Biochemist: The target is a transcription elongation factor from Thermoprotei, or possibly one domain of it.

Target sequence: MGRRKKRKKVVPKVVKRLPKIFLCPNCGRQSLSIAMTPIEGSDYSEAVARCGECGLCIKVVVPKLYQPVDAYGKVIDIFESFEGDIEEAISRNECIGGGANTNEPGESGEVPP

Starting minibinder: DRRRIIRIYIRYIRLLLRYLRQKDPRKARQVLDEFEEFLNENDLEEFYDIYEYLKERYRRLVS

Here is the predicted structure of the unmutated complex.
Amino acid sequence: MGRRKKRKKVVPKVVKRLPKIFLCPNCGRQSLSIAMTPIEGSDYSEAVARCGECGLCIKVVVPKLYQPVDAYGKVIDIFESFEGDIEEAISRNECIGGGANTNEPGESGEVPP
Amino acid sequence: DRRRIIRIYIRYIRLLLRYLRQKDPRKARQVLDEFEEFLNENDLEEFYDIYEYLKERYRRLVS
């Protein structure tokens, strides 16, 4: 009676690890982390990108199926399209972009000096 | 000159992600090839992991 414990087990393929740390578009160091948090009751997540070196903070709401690298593309879009002064926002410890409840009409918390 | 390299890198990432999302395999391949050459010419080894990941995304798009 040959009970063979030698079933060929498929060795899991090496899964490429997508870094959760990306190149910061502001300071250029590999220090931008992206944290994805599902938004309760929706098919969206909030991505929060923070640079530990320069202090950049960008928030964006993305589809739940997005991977961190896809959120990074949106983070770049927000950074490139931001019409204010990035360095000033950083110095004030302010996050740029939108969360799940963004774009209050006319007064979305941005008052030009 | 590092800031210039960073801006070019960011532009490639932005374009590549855009074309992959739009399901435009011809433009995505074009950007992938240019991005690889850019990384090689500037010895940017630390970015090959993200390049390989996006290249895999491209392969899934065209398969």

Structural biologist: Every structure and outcome here is predicted, and none rests on a binding measurement.

Biochemist: Is the I6Q/I10M variant predicted to be a stronger binder?

Structural biologist: Yes, stronger, so it becomes the incumbent. Both swaps lie in the binder's first helix. Q6 keeps isoleucine's contact with target L23 but loses G28, while M10 covers the same target residues as before: L23, P25 and I76. Binder R14 also gains a salt bridge to target E80. Flexible methionine may fit that nonpolar patch better, but neither swap can be credited separately.

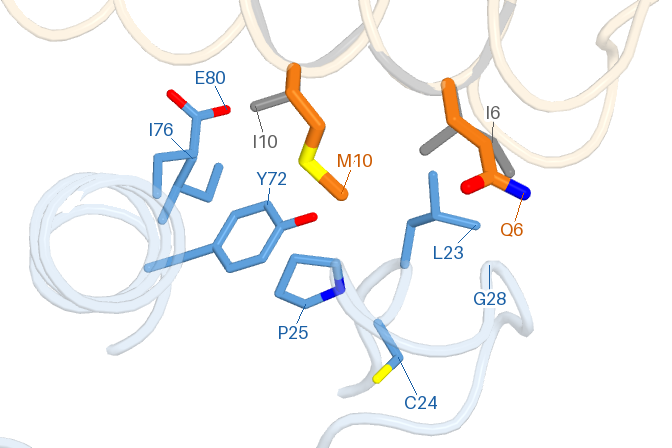
I6Q/I10M near target L23, P25, G28 and I76, with old side chains gray, new ones orange and target residues blue. In every panel, a dashed line is a polar contact in that particular model; the discussion ignores those that don't recur across predictions.

Biochemist: If I13W/E45W were made, would modelled binding suffer?

Structural biologist: Yes, badly, and the complex can no longer be placed reliably. Binder I13 rests against target Y72 and I76, whereas E45, in the third helix, has no lasting contact. Tryptophan may be too bulky at 13, though that is a guess without a trustworthy structure.

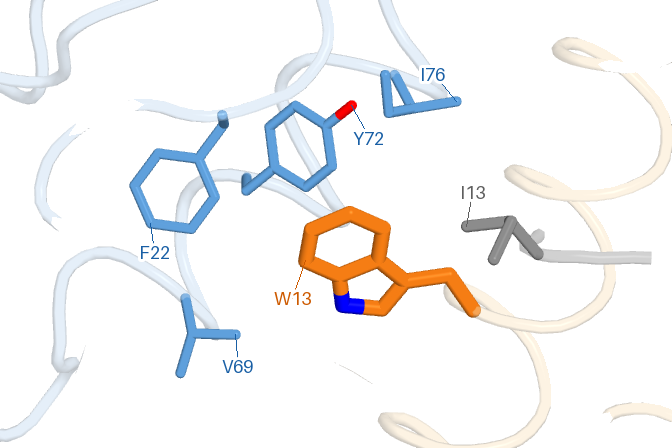
I13W with target F22, V69, Y72 and I76.

Biochemist: What's the predicted outcome of E36D/F47L?

Structural biologist: No meaningful shift, so the incumbent stays. Binder position 36, in the second helix, makes no steady contact either way. F47, in the third, lies against target L23 and Q30, which the smaller leucine only grazes. New contacts may compensate, from binder R3 to the target's N26 backbone and from binder L54 to target V69.

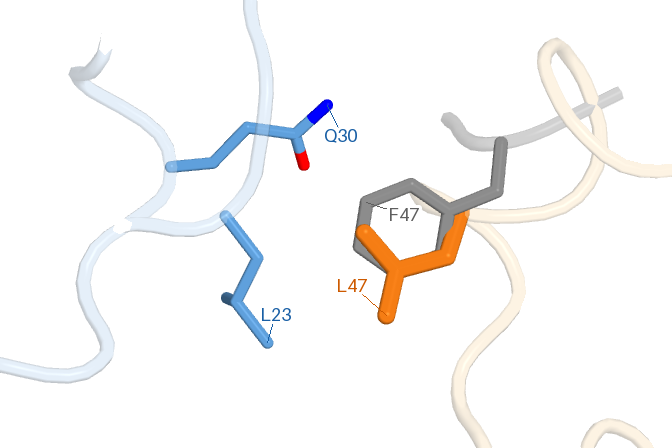
F47L beside target L23 and Q30.

Biochemist: Is Y48F/R57W expected to bind more strongly?

Structural biologist: No, it's weaker. In the binder's third helix, F48 picks up a contact with target V10 that tyrosine lacked. W57 still touches target D70 but cannot form arginine's salt bridge, and losing that charge pair plausibly outweighs the gain.

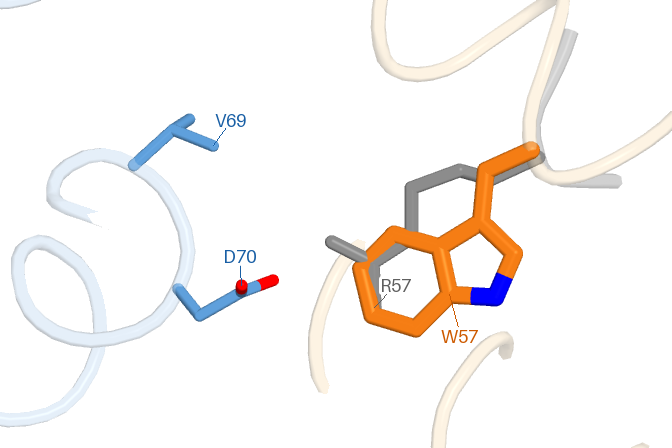
R57W near target V69 and D70.

Biochemist: Would Y9H/E36D hurt predicted binding?

Structural biologist: Yes, severely. Y9, in the binder's first helix, leans on target L23, and histidine loses that contact. Binder I50 also leaves target P19, and a new salt bridge from binder D36 to target K8 brings no rescue. Since E36D appeared in a neutral pair, I suspect Y9H.

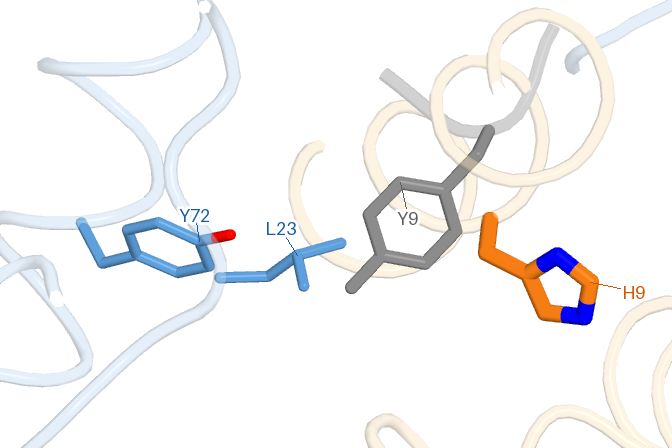
Y9H with target L23 and Y72.

Biochemist: What's the computed outcome of Y9F/R21V?

Structural biologist: A reduction in binding. Binder F9 keeps the contact with target L23. R21, further along that helix, hydrogen-bonds to target Y66 and pairs with D70, despite the like charge of target K74 nearby. Valine merely brushes Y66. Either those lost polar contacts or the missing tyrosine hydroxyl could be responsible.

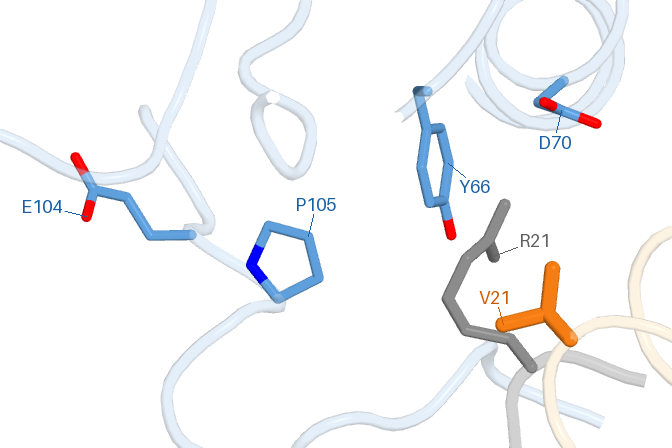
R21V near target Y66, D70 and P105.

Biochemist: Is I13V a stronger binder in the predictions?

Structural biologist: No, it binds about as well and isn't kept. The shorter side chain holds on to target Y72 but gives up I76. The binder resettles, its Q6 hydrogen-bonding to the target's G28 backbone, which may offset the loss.

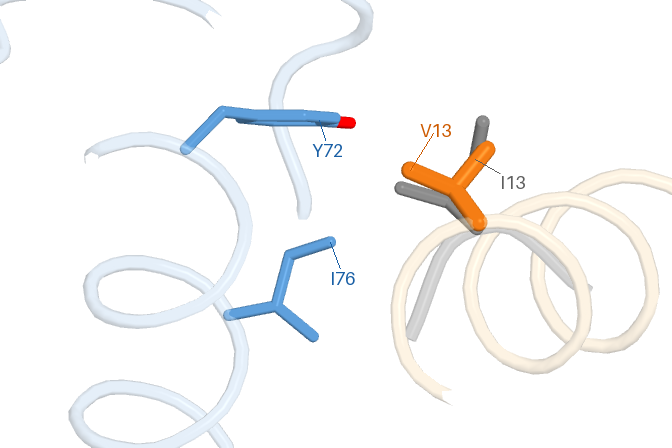
I13V beside target Y72 and I76.

Biochemist: If Y9H were made alone, would modelled binding suffer?

Structural biologist: Yes, greatly, so this swap is enough to do the damage. Histidine hardly reaches target L23. Its smaller, more polar ring is probably a poor cover for leucine.

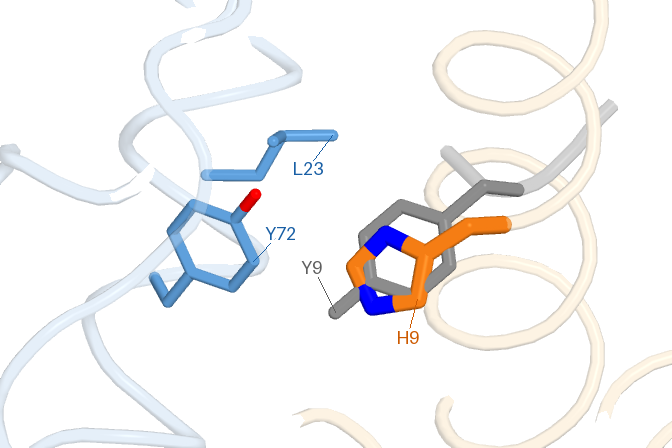
Y9H with target L23 and Y72.

Biochemist: What do the predictions give for R21Y/F47Y?

Structural biologist: No real change, and the incumbent stands. Binder Y21 trades arginine's bonds to target Y66 and D70 for contact with P105, in the target's tail. Binder Y47 keeps target L23 but loses Q30. Arginine at 21 seems replaceable, although the two effects could be cancelling.

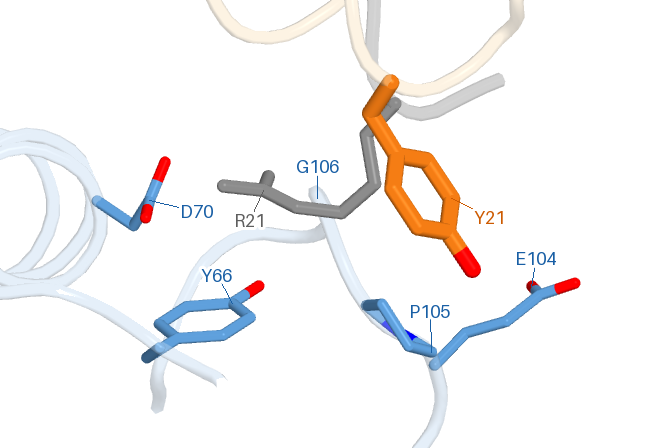
R21Y near target Y66, D70 and P105.

Biochemist: Is L17N/E45Q predicted to bind more tightly?

Structural biologist: No, more weakly. Binder L17, in the first helix, only skims target V69, D70 and G73, as does asparagine, and position 45 stays out of contact. The contacts don't explain the drop, though asparagine is generally less comfortable in a helix.

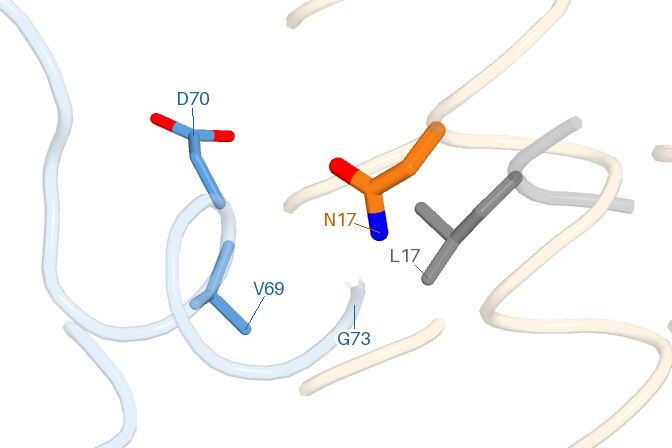
L17N facing target V69, D70 and G73.

Biochemist: Would Y9F/E45Y be expected to weaken binding?

Structural biologist: Yes, it would. Binder F9 still meets target L23, and Y45 finds no steady partner, so the contacts offer no reason. Both variants carrying Y9F fare worse, hinting that the hydroxyl matters, but each has a second swap.

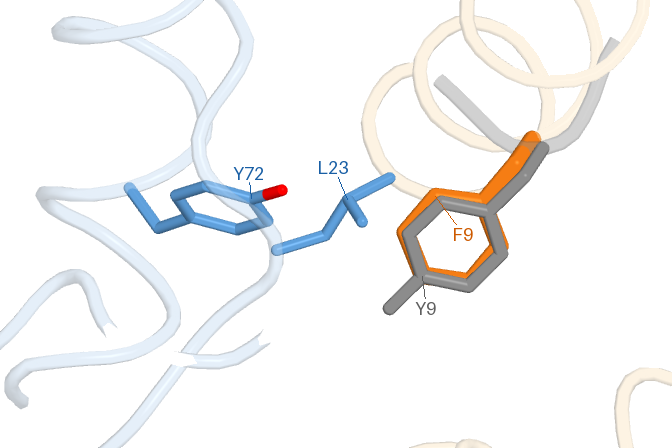
Y9F with target L23 and Y72.

Biochemist: What's the modelled outcome of R14K/E46D?

Structural biologist: An improvement, and this is the new incumbent. Like arginine, K14 in the binder's first helix lies against target I76 and forms salt bridges with D77 and E80. Position 46, in the third helix, grazes target Q30 either way. The benefit may come from repositioning, as binder Q6 bonds to the target's G28 backbone and binder Y53 reaches target R17. That Q6 bond also appears in weaker variants, so it can't be the whole explanation.

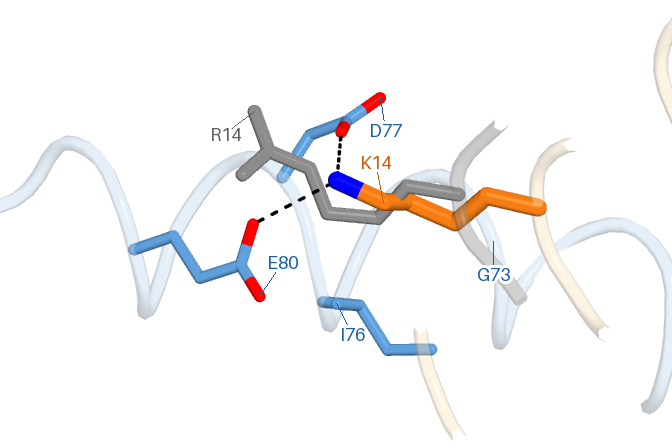
R14K beside target I76, D77 and E80.

Biochemist: Is R21W/F47S a stronger binder, as computed?

Structural biologist: No, it's weaker. Binder R21 now rests on target P105, whereas tryptophan contacts target Y66, D70 and E107, with a hydrogen bond to D70. Binder S47 hydrogen-bonds to target Q30 but abandons L23. Uncovering that leucine may cost more than the new contacts repay.

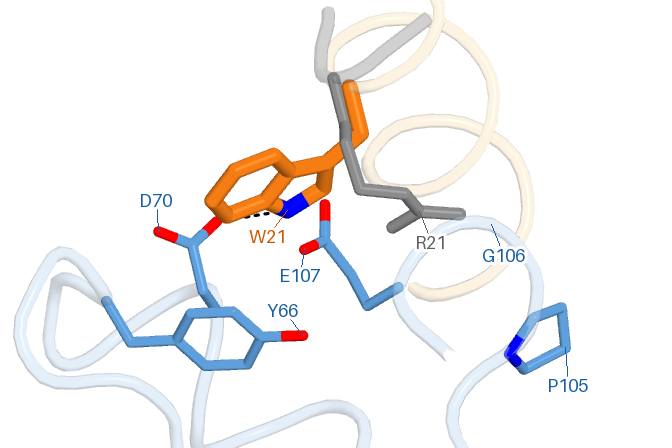
R21W among target Y66, D70, P105 and E107.

Biochemist: If D43W were made, would predicted binding suffer?

Structural biologist: No, it would hold steady, and the swap isn't adopted. Neither residue in this binder loop engages the target consistently, so the ring presumably adds nothing. Binder Y53 loses target R17 without evident cost.

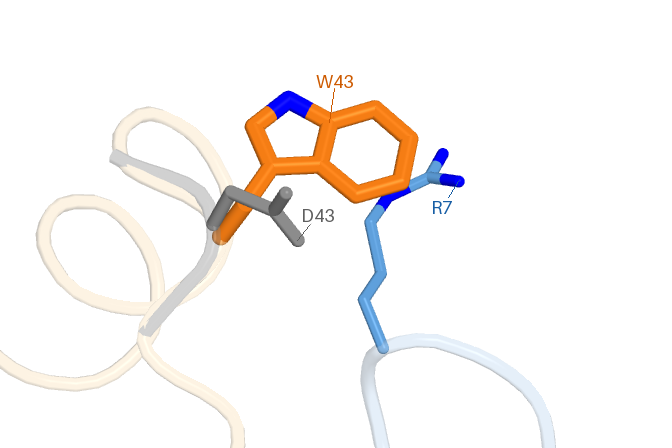
D43W with target R7.

Biochemist: What's the expected outcome of I50Y/L54F?

Structural biologist: A large reduction in binding. In the binder's third helix, I50 nestles against target P19, F22 and V69. Tyrosine keeps the first two and hydrogen-bonds to the target's I21 backbone, but loses V69. Binder F54 presses on V69, which leucine only brushed. Two bulky rings may push the helix out of its preferred position.

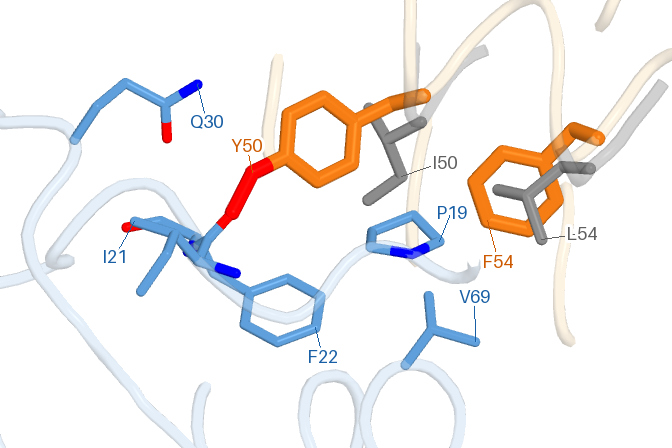
I50Y/L54F near target P19, I21, F22 and V69.

Biochemist: Does L44A/F47Y make a stronger binder in the model?

Structural biologist: No, a weaker one. Binder Y47 again keeps target L23 and loses Q30, while loop position 44 has no steady target contact. F47Y was tolerated in another pair, so perhaps trimming L44 loosens the binder's own fold.

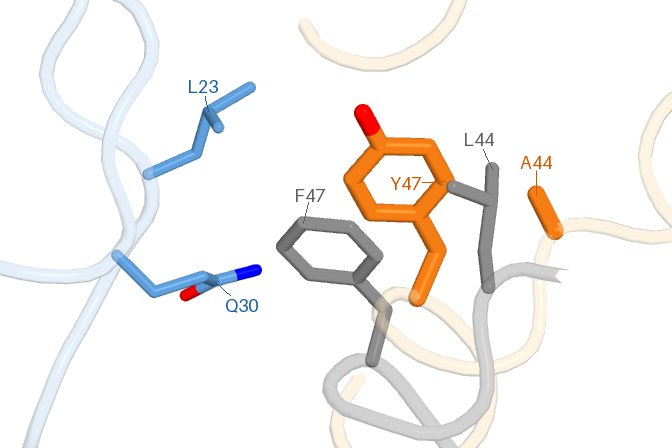
L44A/F47Y with target L23 and Q30.

Biochemist: Would R21H harm predicted binding?

Structural biologist: No, binding would actually improve, making this the incumbent. Where arginine touched target P105, histidine settles against target Y66 and D70 and hydrogen-bonds to D70. Binder R3 also bonds to the target's N26 backbone. A compact, largely neutral ring may suit an acid with target K74 close by. Tryptophan made similar contacts, but its effect was entangled with F47S.

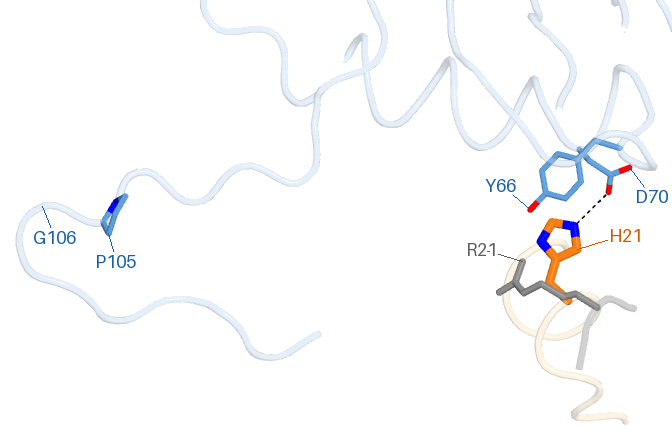
R21H near target Y66, D70 and P105.

Biochemist: What's the computed outcome of K14R/L17E?

Structural biologist: A reduction in binding. Binder R14 touches target I76 and D77 but lacks lysine's salt bridges to D77 and E80. Binder E17 leaves leucine's partners, target V69 and D70, for Y66, G73 and K74, hydrogen-bonding to Y66. Binder H21 loses its hold on Y66 and D70. Arginine formed those bridges earlier, so I suspect the new negative charge near target D70.

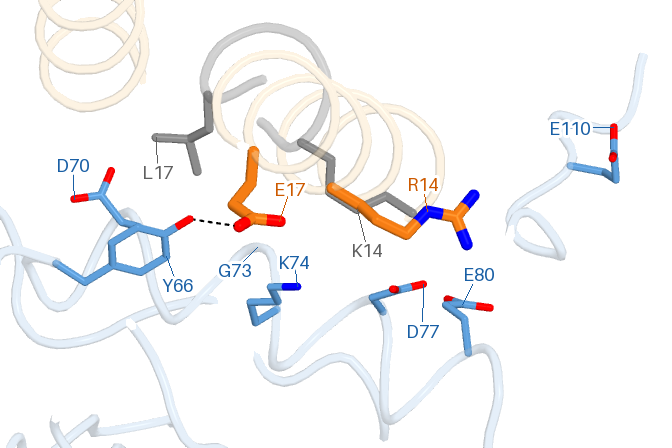
K14R/L17E with target Y66, D70, K74, D77 and E80.

Biochemist: Is Y9H/Y53M predicted to be a stronger binder?

Structural biologist: No, far weaker. Binder H9 does reach target L23 here. M53, in the third helix, keeps target P19 and V69 but loses L18, and binder L17 slips off target D70. Y9H was very damaging alone, so this says little about methionine.

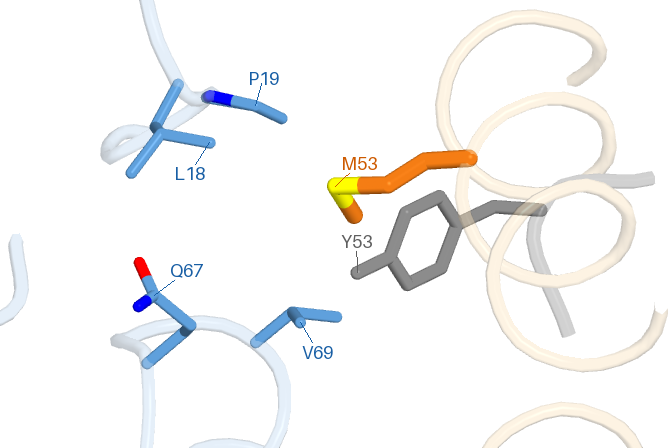
Y53M beside target L18, P19 and V69.

Biochemist: Which design comes out best overall?

Structural biologist: The one carrying I6Q/I10M/R14K/R21H/E46D. It is predicted to bind far better than the start, with a confidently modelled interface.

Final sequence: DRRRIQRIYMRYIKLLLRYLHQKDPRKARQVLDEFEEFLNENDLEDFYDIYEYLKERYRRLVS

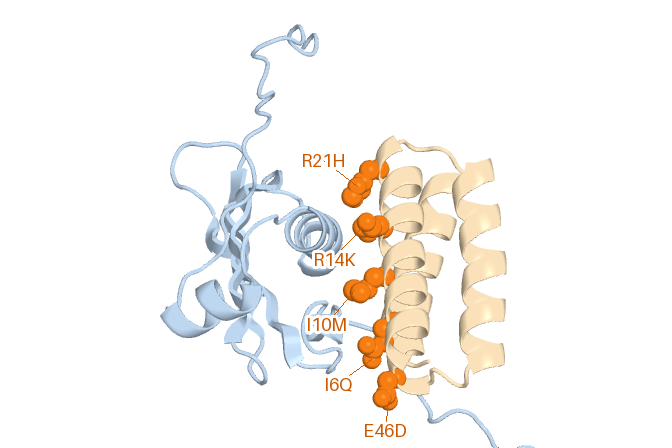
The final complex, with the target pale blue, the binder pale orange and side chains that differ from the start as orange spheres.

Biochemist: So what does this target want from a binder?

Structural biologist: The predictions favor nonpolar cover from two helices, edged with polar contacts. Around target L23, they favor binder Y9, M10 and a sizeable hydrophobic residue at 47, with Q6 and R3 bonding to the nearby target backbone. Binder position 13 takes isoleucine or valine against target Y72. Binder L17, I50, Y53 and L54 surround target V69. For the target's acids, they favor binder K14 at D77 and E80, and H21 and R57 at D70.

The clearest thing to avoid is histidine at binder position 9. On evidence from paired swaps, the predictions also disfavor phenylalanine there, bulky rings at 13, 50 and 54, asparagine or glutamate at 17, serine at 47, and losing the positive charge at 57.